The target was cyanobacterial bS6, a protein of the small ribosomal subunit. Its binding site lay across several β-strands and neighbouring loops, and the binder was a helical miniprotein of 94 residues.

Target sequence: MTHDPYYETMYILRPDIPEEEVESHLTKYRDMLVEAGAEVLDNQMRGKRRLAYPIAKHKEGIYVQLSHNGDGQHVAVLEKAMRLSEDVIRYLTVKQEGPLPAPRVMPGSEAAQQQQAEAAASAD

Starting binder: GEEEKEEAIEMAYEILMAFSMGHSLEIIENTLKKYPDSKEIRELVKELKKYNLEPMTMEGASEAMRLARKAVREGKSKEEVAAILLKFYLAENQ

This is the structural model for those sequences.
Amino acid sequence: MTHDPYYETMYILRPDIPEEEVESHLTKYRDMLVEAGAEVLDNQMRGKRRLAYPIAKHKEGIYVQLSHNGDGQHVAVLEKAMRLSEDVIRYLTVKQEGPLPAPRVMPGSEAAQQQQAEAAASAD
Amino acid sequence: GEEEKEEAIEMAYEILMAFSMGHSLEIIENTLKKYPDSKEIRELVKELKKYNLEPMTMEGASEAMRLARKAVREGKSKEEVAAILLKFYLAENQ
């Protein structure tokens, strides 16, 4: 278990923006986190969902999950940008305590071979 | 199944978003209307009406989400998860 906190931000974009603009938000917030010294662990568009209640008269929203790791100060930078955006209708950041996501596995590395061996053993 | 667990976690995010952004009790009540009703949830919401509710902090939301994820892993229903979150928020405002 690592010492560093693991952060997860769920944010909701208004449903009527073009897909290109959705992708622009994913890129913008990722780059902003990197500039703030954070590591981006996952940047996943989860898709359009029906909202529990209308937000700014929208009954649907596009959910995006952004997982990141840092010292905590990067969260204020991210949330300020989301607060100022006309396209982000809600957001929430939670701090998670668990192992960081597995390290990126390079082809042919020892970790990749061990992971493949473990998967094969589990299948038997 | 797994789809049901994902729905419960998304519900938890919606509820915690209502707690954390300083939304009124009305927004909390409207969020809960999407999900199965229960006497316990109604009583918890009534109890919340007695307080000047403070926006939940990131630290509080983080702990609440950990409780929600634990409840989901244990197979708790959406009603049970919602009640857990309401009890947590109530305790923070008492």

All structures and outcomes here were computed, and none was tested by experiment. Each trial made replacements in the best binder so far, called the reference.

## Trial 1: R66→K

R66, in helix 4, hydrogen-bonded to the target's K95 backbone and touched its E97. Neither the reference nor the variant was predicted to be the better binder. Lysine traded the hydrogen bond for a salt bridge with E97, probably an even exchange.

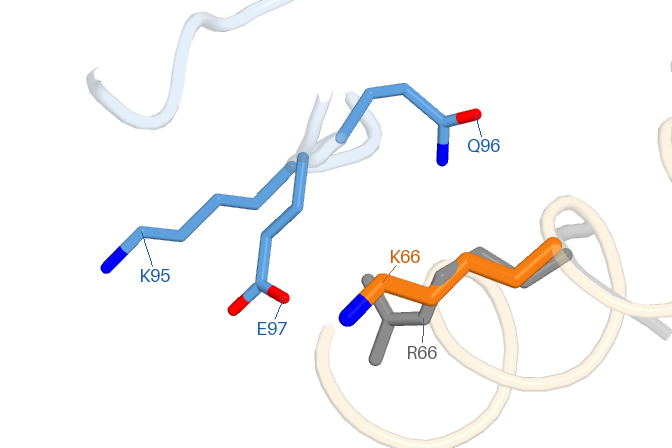
R66→K near target K95, Q96 and E97, with the old side chain gray, the new one orange and target residues blue. In every panel, a dashed line is a polar contact in that particular model; the text goes by what most predictions agree on, which may be fewer bonds.

## Trial 2: S20→F and S62→Q

S20, in helix 1, grazed target L92, while S62, in helix 4, hydrogen-bonded to the target's K95 backbone. The pair was predicted to be strongly affinity-reducing. The variant could not be placed reliably, perhaps because one or both larger side chains lacked room.

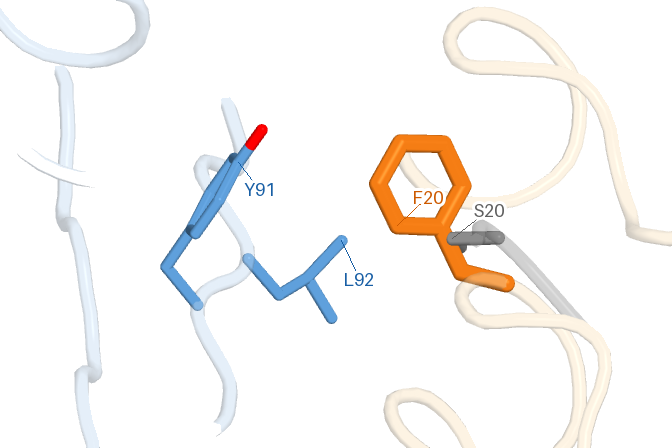
S20→F near target Y91 and L92.

## Trial 3: A61→F and R69→H

In helix 4, A61 brushed target L92 and V94, and R69 formed a salt bridge with target E8. Relative to the reference, the replacements made the modelled interaction much weaker. No dependable complex emerged. Phenylalanine may have crowded the strand, or the shorter, mostly neutral histidine may have lost the bridge.

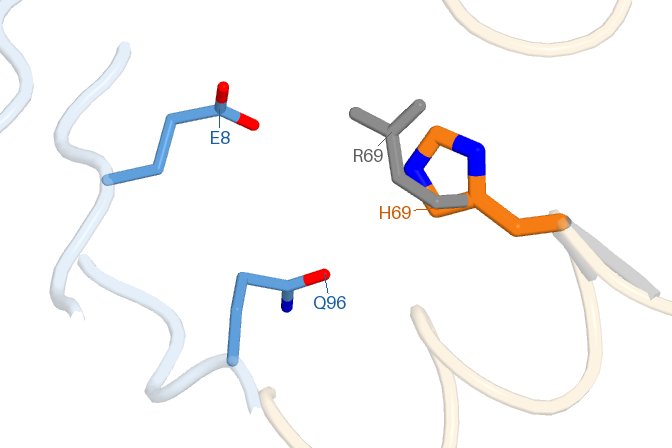
R69→H near target E8 and Q96, overlaid on the reference pose.

## Trial 4: L16→D

L16, in helix 1, lightly touched target L92. Aspartate here produced far looser predicted binding. Its contacts were uncertain, but a charge beside a hydrophobic side chain was probably costly.

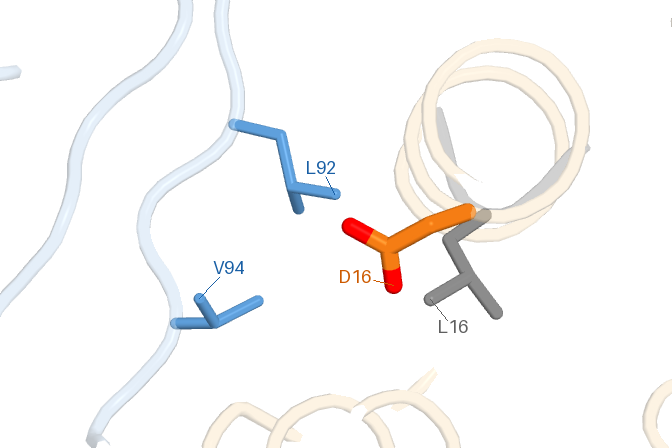
L16→D near target L92 and V94, overlaid on the reference pose.

## Trial 5: L16→F and A18→W

L16 skimmed target L92, while A18, also in helix 1, had no steady partner. Of the two designs, the reference was by far the better predicted binder. The variant found no reliable placement, suggesting that at least one aromatic side chain was too bulky.

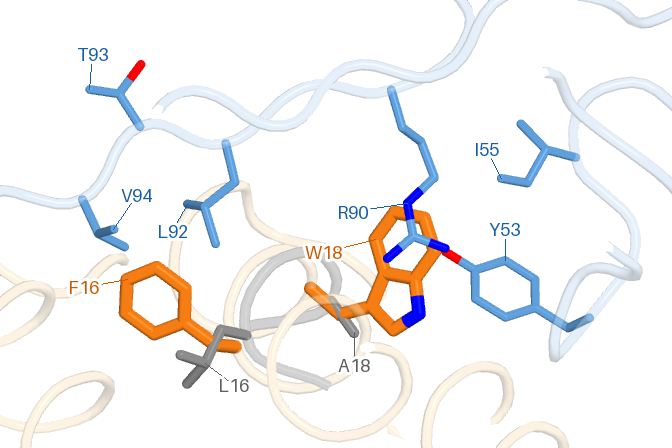
L16→F and A18→W near target Y53, I55, R90 and L92, overlaid on the reference pose.

## Trial 6: M17→K

M17, in helix 1, nestled against target M10, I12, Y91 and L92. The prediction marked lysine as sharply affinity-reducing. No trustworthy arrangement resulted, probably because this hydrophobic patch could not compensate for burying a charge.

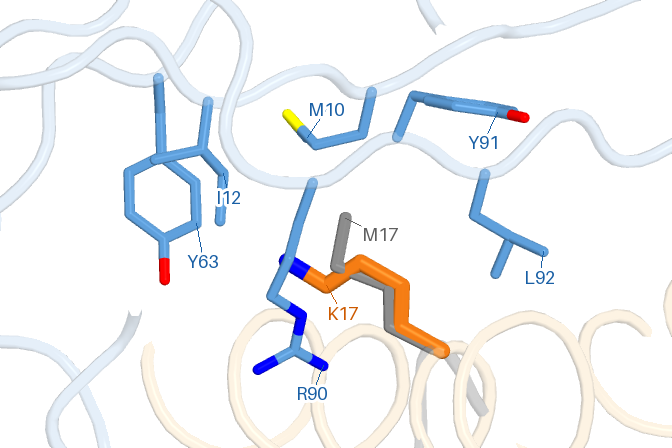
M17→K near target M10, I12, Y91 and L92, overlaid on the reference pose.

## Trial 7: M21→Q

M21, in helix 1, rested against target R90. Glutamine made the predicted interaction stronger, and the variant became the reference. Q21 hydrogen-bonded to the target's Y91 backbone, suggesting that an amide suited this strand's available polar groups better than methionine.

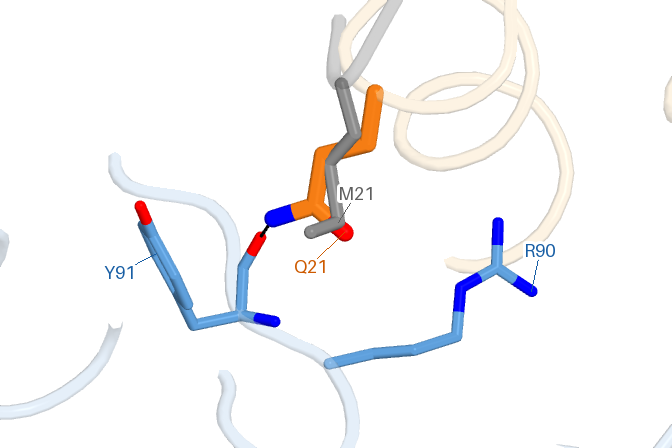
M21→Q near target R90 and Y91.

## Trial 8: A18→G and N30→S

A18 lacked a steady contact, and N30, in helix 2, grazed target A52 and Y53. Together the replacements produced tighter predicted binding, and both were carried forward.

S30 lay against target Y53, while G18 had no steady partner. The binder shifted, bringing its E10 against target Y63 and its M11 against target A52 and Y53, while helix 4 lost contacts with target Q96 and E97. Smaller side chains may have allowed this reseating, but neither was tested alone.

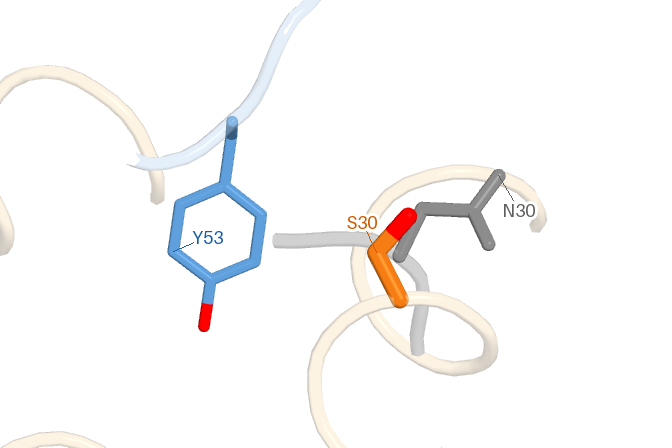
N30→S beside target Y53.

## Trial 9: I15→V and S62→M

I15, in helix 1, touched target Y53, and S62 sat against target V94 and K95, bonding to the latter's backbone. The better predicted binder was the reference, by a wide margin. V15 still reached Y53, but M62 lost V94 and the hydrogen bond, and binder M58 and A61 lost strand contacts. Methionine may have pushed helix 4 away, though valine could have contributed.

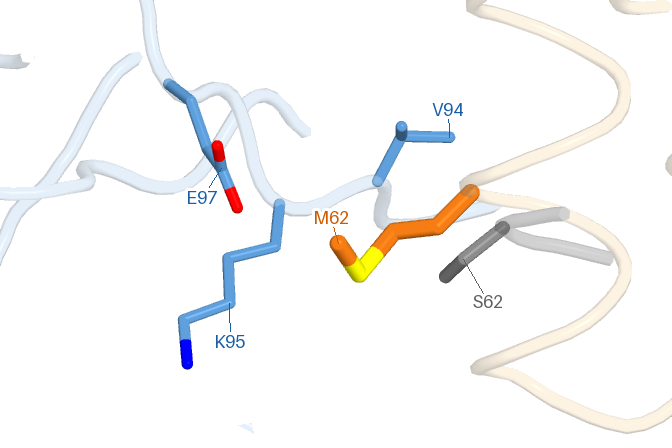
S62→M near target V94, K95 and E97.

## Trial 10: M11→I and K34→N

M11, in helix 1, and K34, in helix 2, both contacted target A52 and Y53. The pair was computed to be affinity-neutral. Both new residues lost Y53, but I11 still touched A52 and N34 kept the hydrogen bond to its backbone, which apparently sufficed.

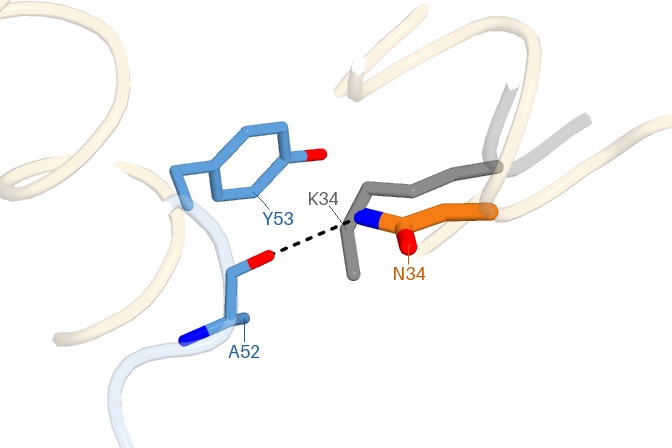
K34→N near target A52 and Y53.

## Trial 11: M58→T

M58, in helix 4, leaned on target Y7 and T93. Threonine made the modelled interaction neither stronger nor weaker. It only grazed T93, and helix 1 lost some contacts, but new ones between helix 2 and target A52 and Y53 may have compensated.

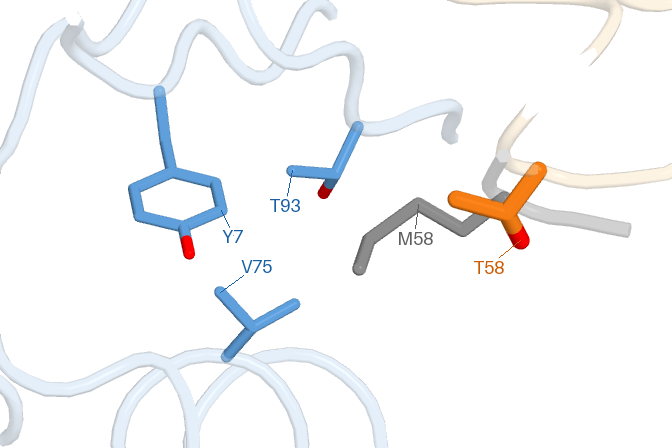
M58→T near target Y7, V75 and T93.

## Trial 12: E10→Q and Q21→M

E10, in helix 1, formed a salt bridge with target R49 and touched target Y63, while Q21 bonded to the target's Y91 backbone. The replacements produced much looser predicted binding. Q10 kept both neighbours without the bridge, and M21 exchanged the hydrogen bond for contact with target R90. Given trial 7, losing that bond probably contributed.

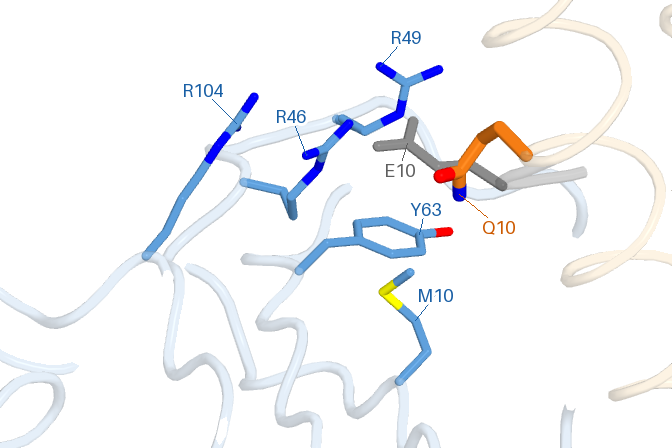
E10→Q near target R46, R49 and Y63.

## Trial 13: E10→Q and H23→E

E10 paired with target R49, and H23, in helix 2, touched target I55. Neither design emerged as the better predicted binder. Q10 hydrogen-bonded to the target's R50 backbone, and E23 brushed target R90. The charge at binder position 10 thus seemed dispensable, pointing further toward Q21→M as the liability in trial 12.

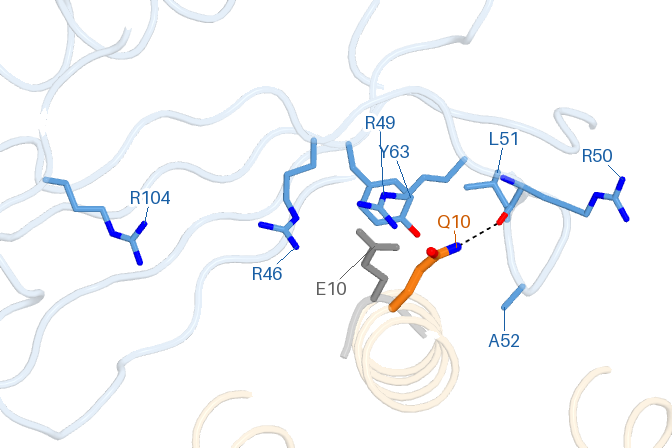
E10→Q near target R49, R50 and Y63.

## Trial 14: I27→W and S62→V

I27, in helix 2, met target Y53, and S62 bonded to the target's K95 backbone. The computed effect was strongly affinity-reducing. The variant's placement was uncertain. Tryptophan may have crowded the loop, or valine's lack of a hydroxyl may have mattered.

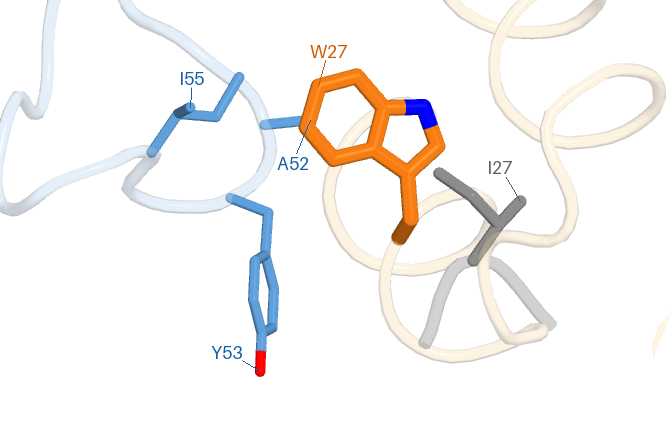
I27→W near target A52, Y53 and I55.

## Trial 15: E10→N and S30→N

E10 contacted target R49 and Y63, and S30 touched target Y53. The replacements made the predicted interaction stronger, and this variant became the reference. N10 kept Y63 but lost the salt bridge, N30 kept Y53, and binder E14 and I27 lost packing against Y53. These contacts did not explain the gain.

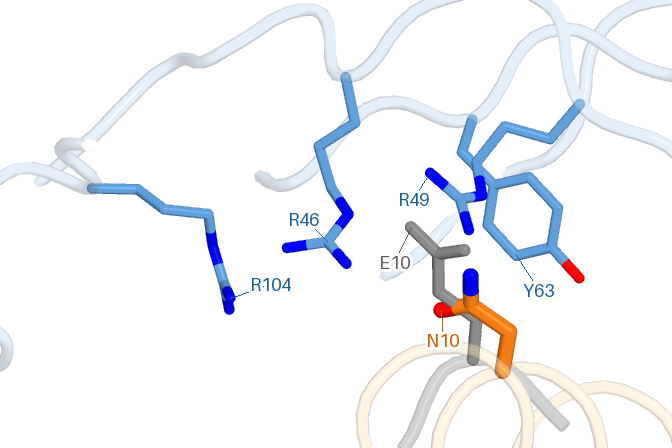
E10→N near target R46, R49 and Y63.

## Trial 16: N10→Q

N10 lay against target Y63. Lengthening it to glutamine produced equivalent predicted binding. Q10 added a hydrogen bond to the target's R50 backbone, perhaps offset by losses that included the salt bridge from binder E6 to target R46.

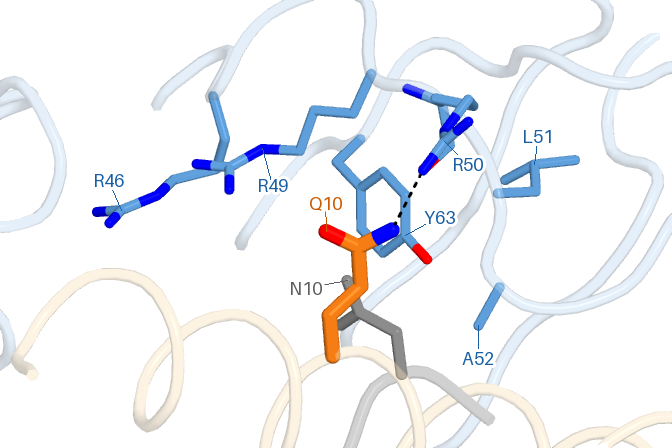
N10→Q near target R46, R50 and Y63.

## Trial 17: M17→Y and Q21→W

M17 touched target M10, I12 and R90 through L92, while Q21 touched target R90 and bonded to the Y91 backbone. Of the two designs, the reference was the better predicted binder. W21 kept the hydrogen bond, but Y17 lost M10, I12 and L92, suggesting that a rigid ring fitted this patch less well than flexible methionine. Neither replacement was tested alone.

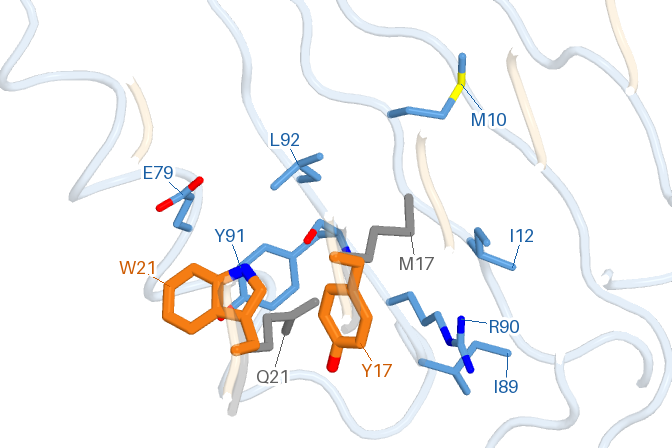
M17→Y and Q21→W near target M10, I12, R90, Y91 and L92.

## What the predictions favored

The best design came from trial 15 and ranked far above the start in predicted binding. It carried E10→N, A18→G and M21→Q, with position 30 back at asparagine.

Final binder: GEEEKEEAINMAYEILMGFSQGHSLEIIENTLKKYPDSKEIRELVKELKKYNLEPMTMEGASEAMRLARKAVREGKSKEEVAAILLKFYLAENQ

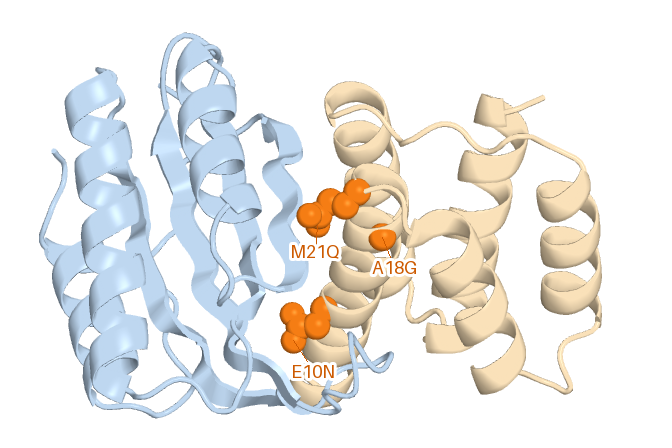
The final complex, with the target pale blue, the binder pale orange and side chains that differ from the start as orange spheres.

Against the target's strands, the predictions favored a hydrophobic centre of binder M17 and L16, flanked by hydrogen bonds to the target backbone from glutamine at 21 and a small serine at 62. Binder Y13 and R69 made polar contacts with target E8, while binder E14, T31 and K34 hydrogen-bonded to the target's A52–Y53 loop. The best combination had a tiny residue at binder position 18 and a short amide at 10, whereas 11, 34, 58 and 66 tolerated the replacements tried.

The predictions argued against aspartate at 16, lysine at 17 and giving up the hydrogen bond at 21. On the less certain evidence of paired replacements, they also discouraged replacing S62 or placing large aromatic residues at 16, 17, 18, 20, 27 or 61.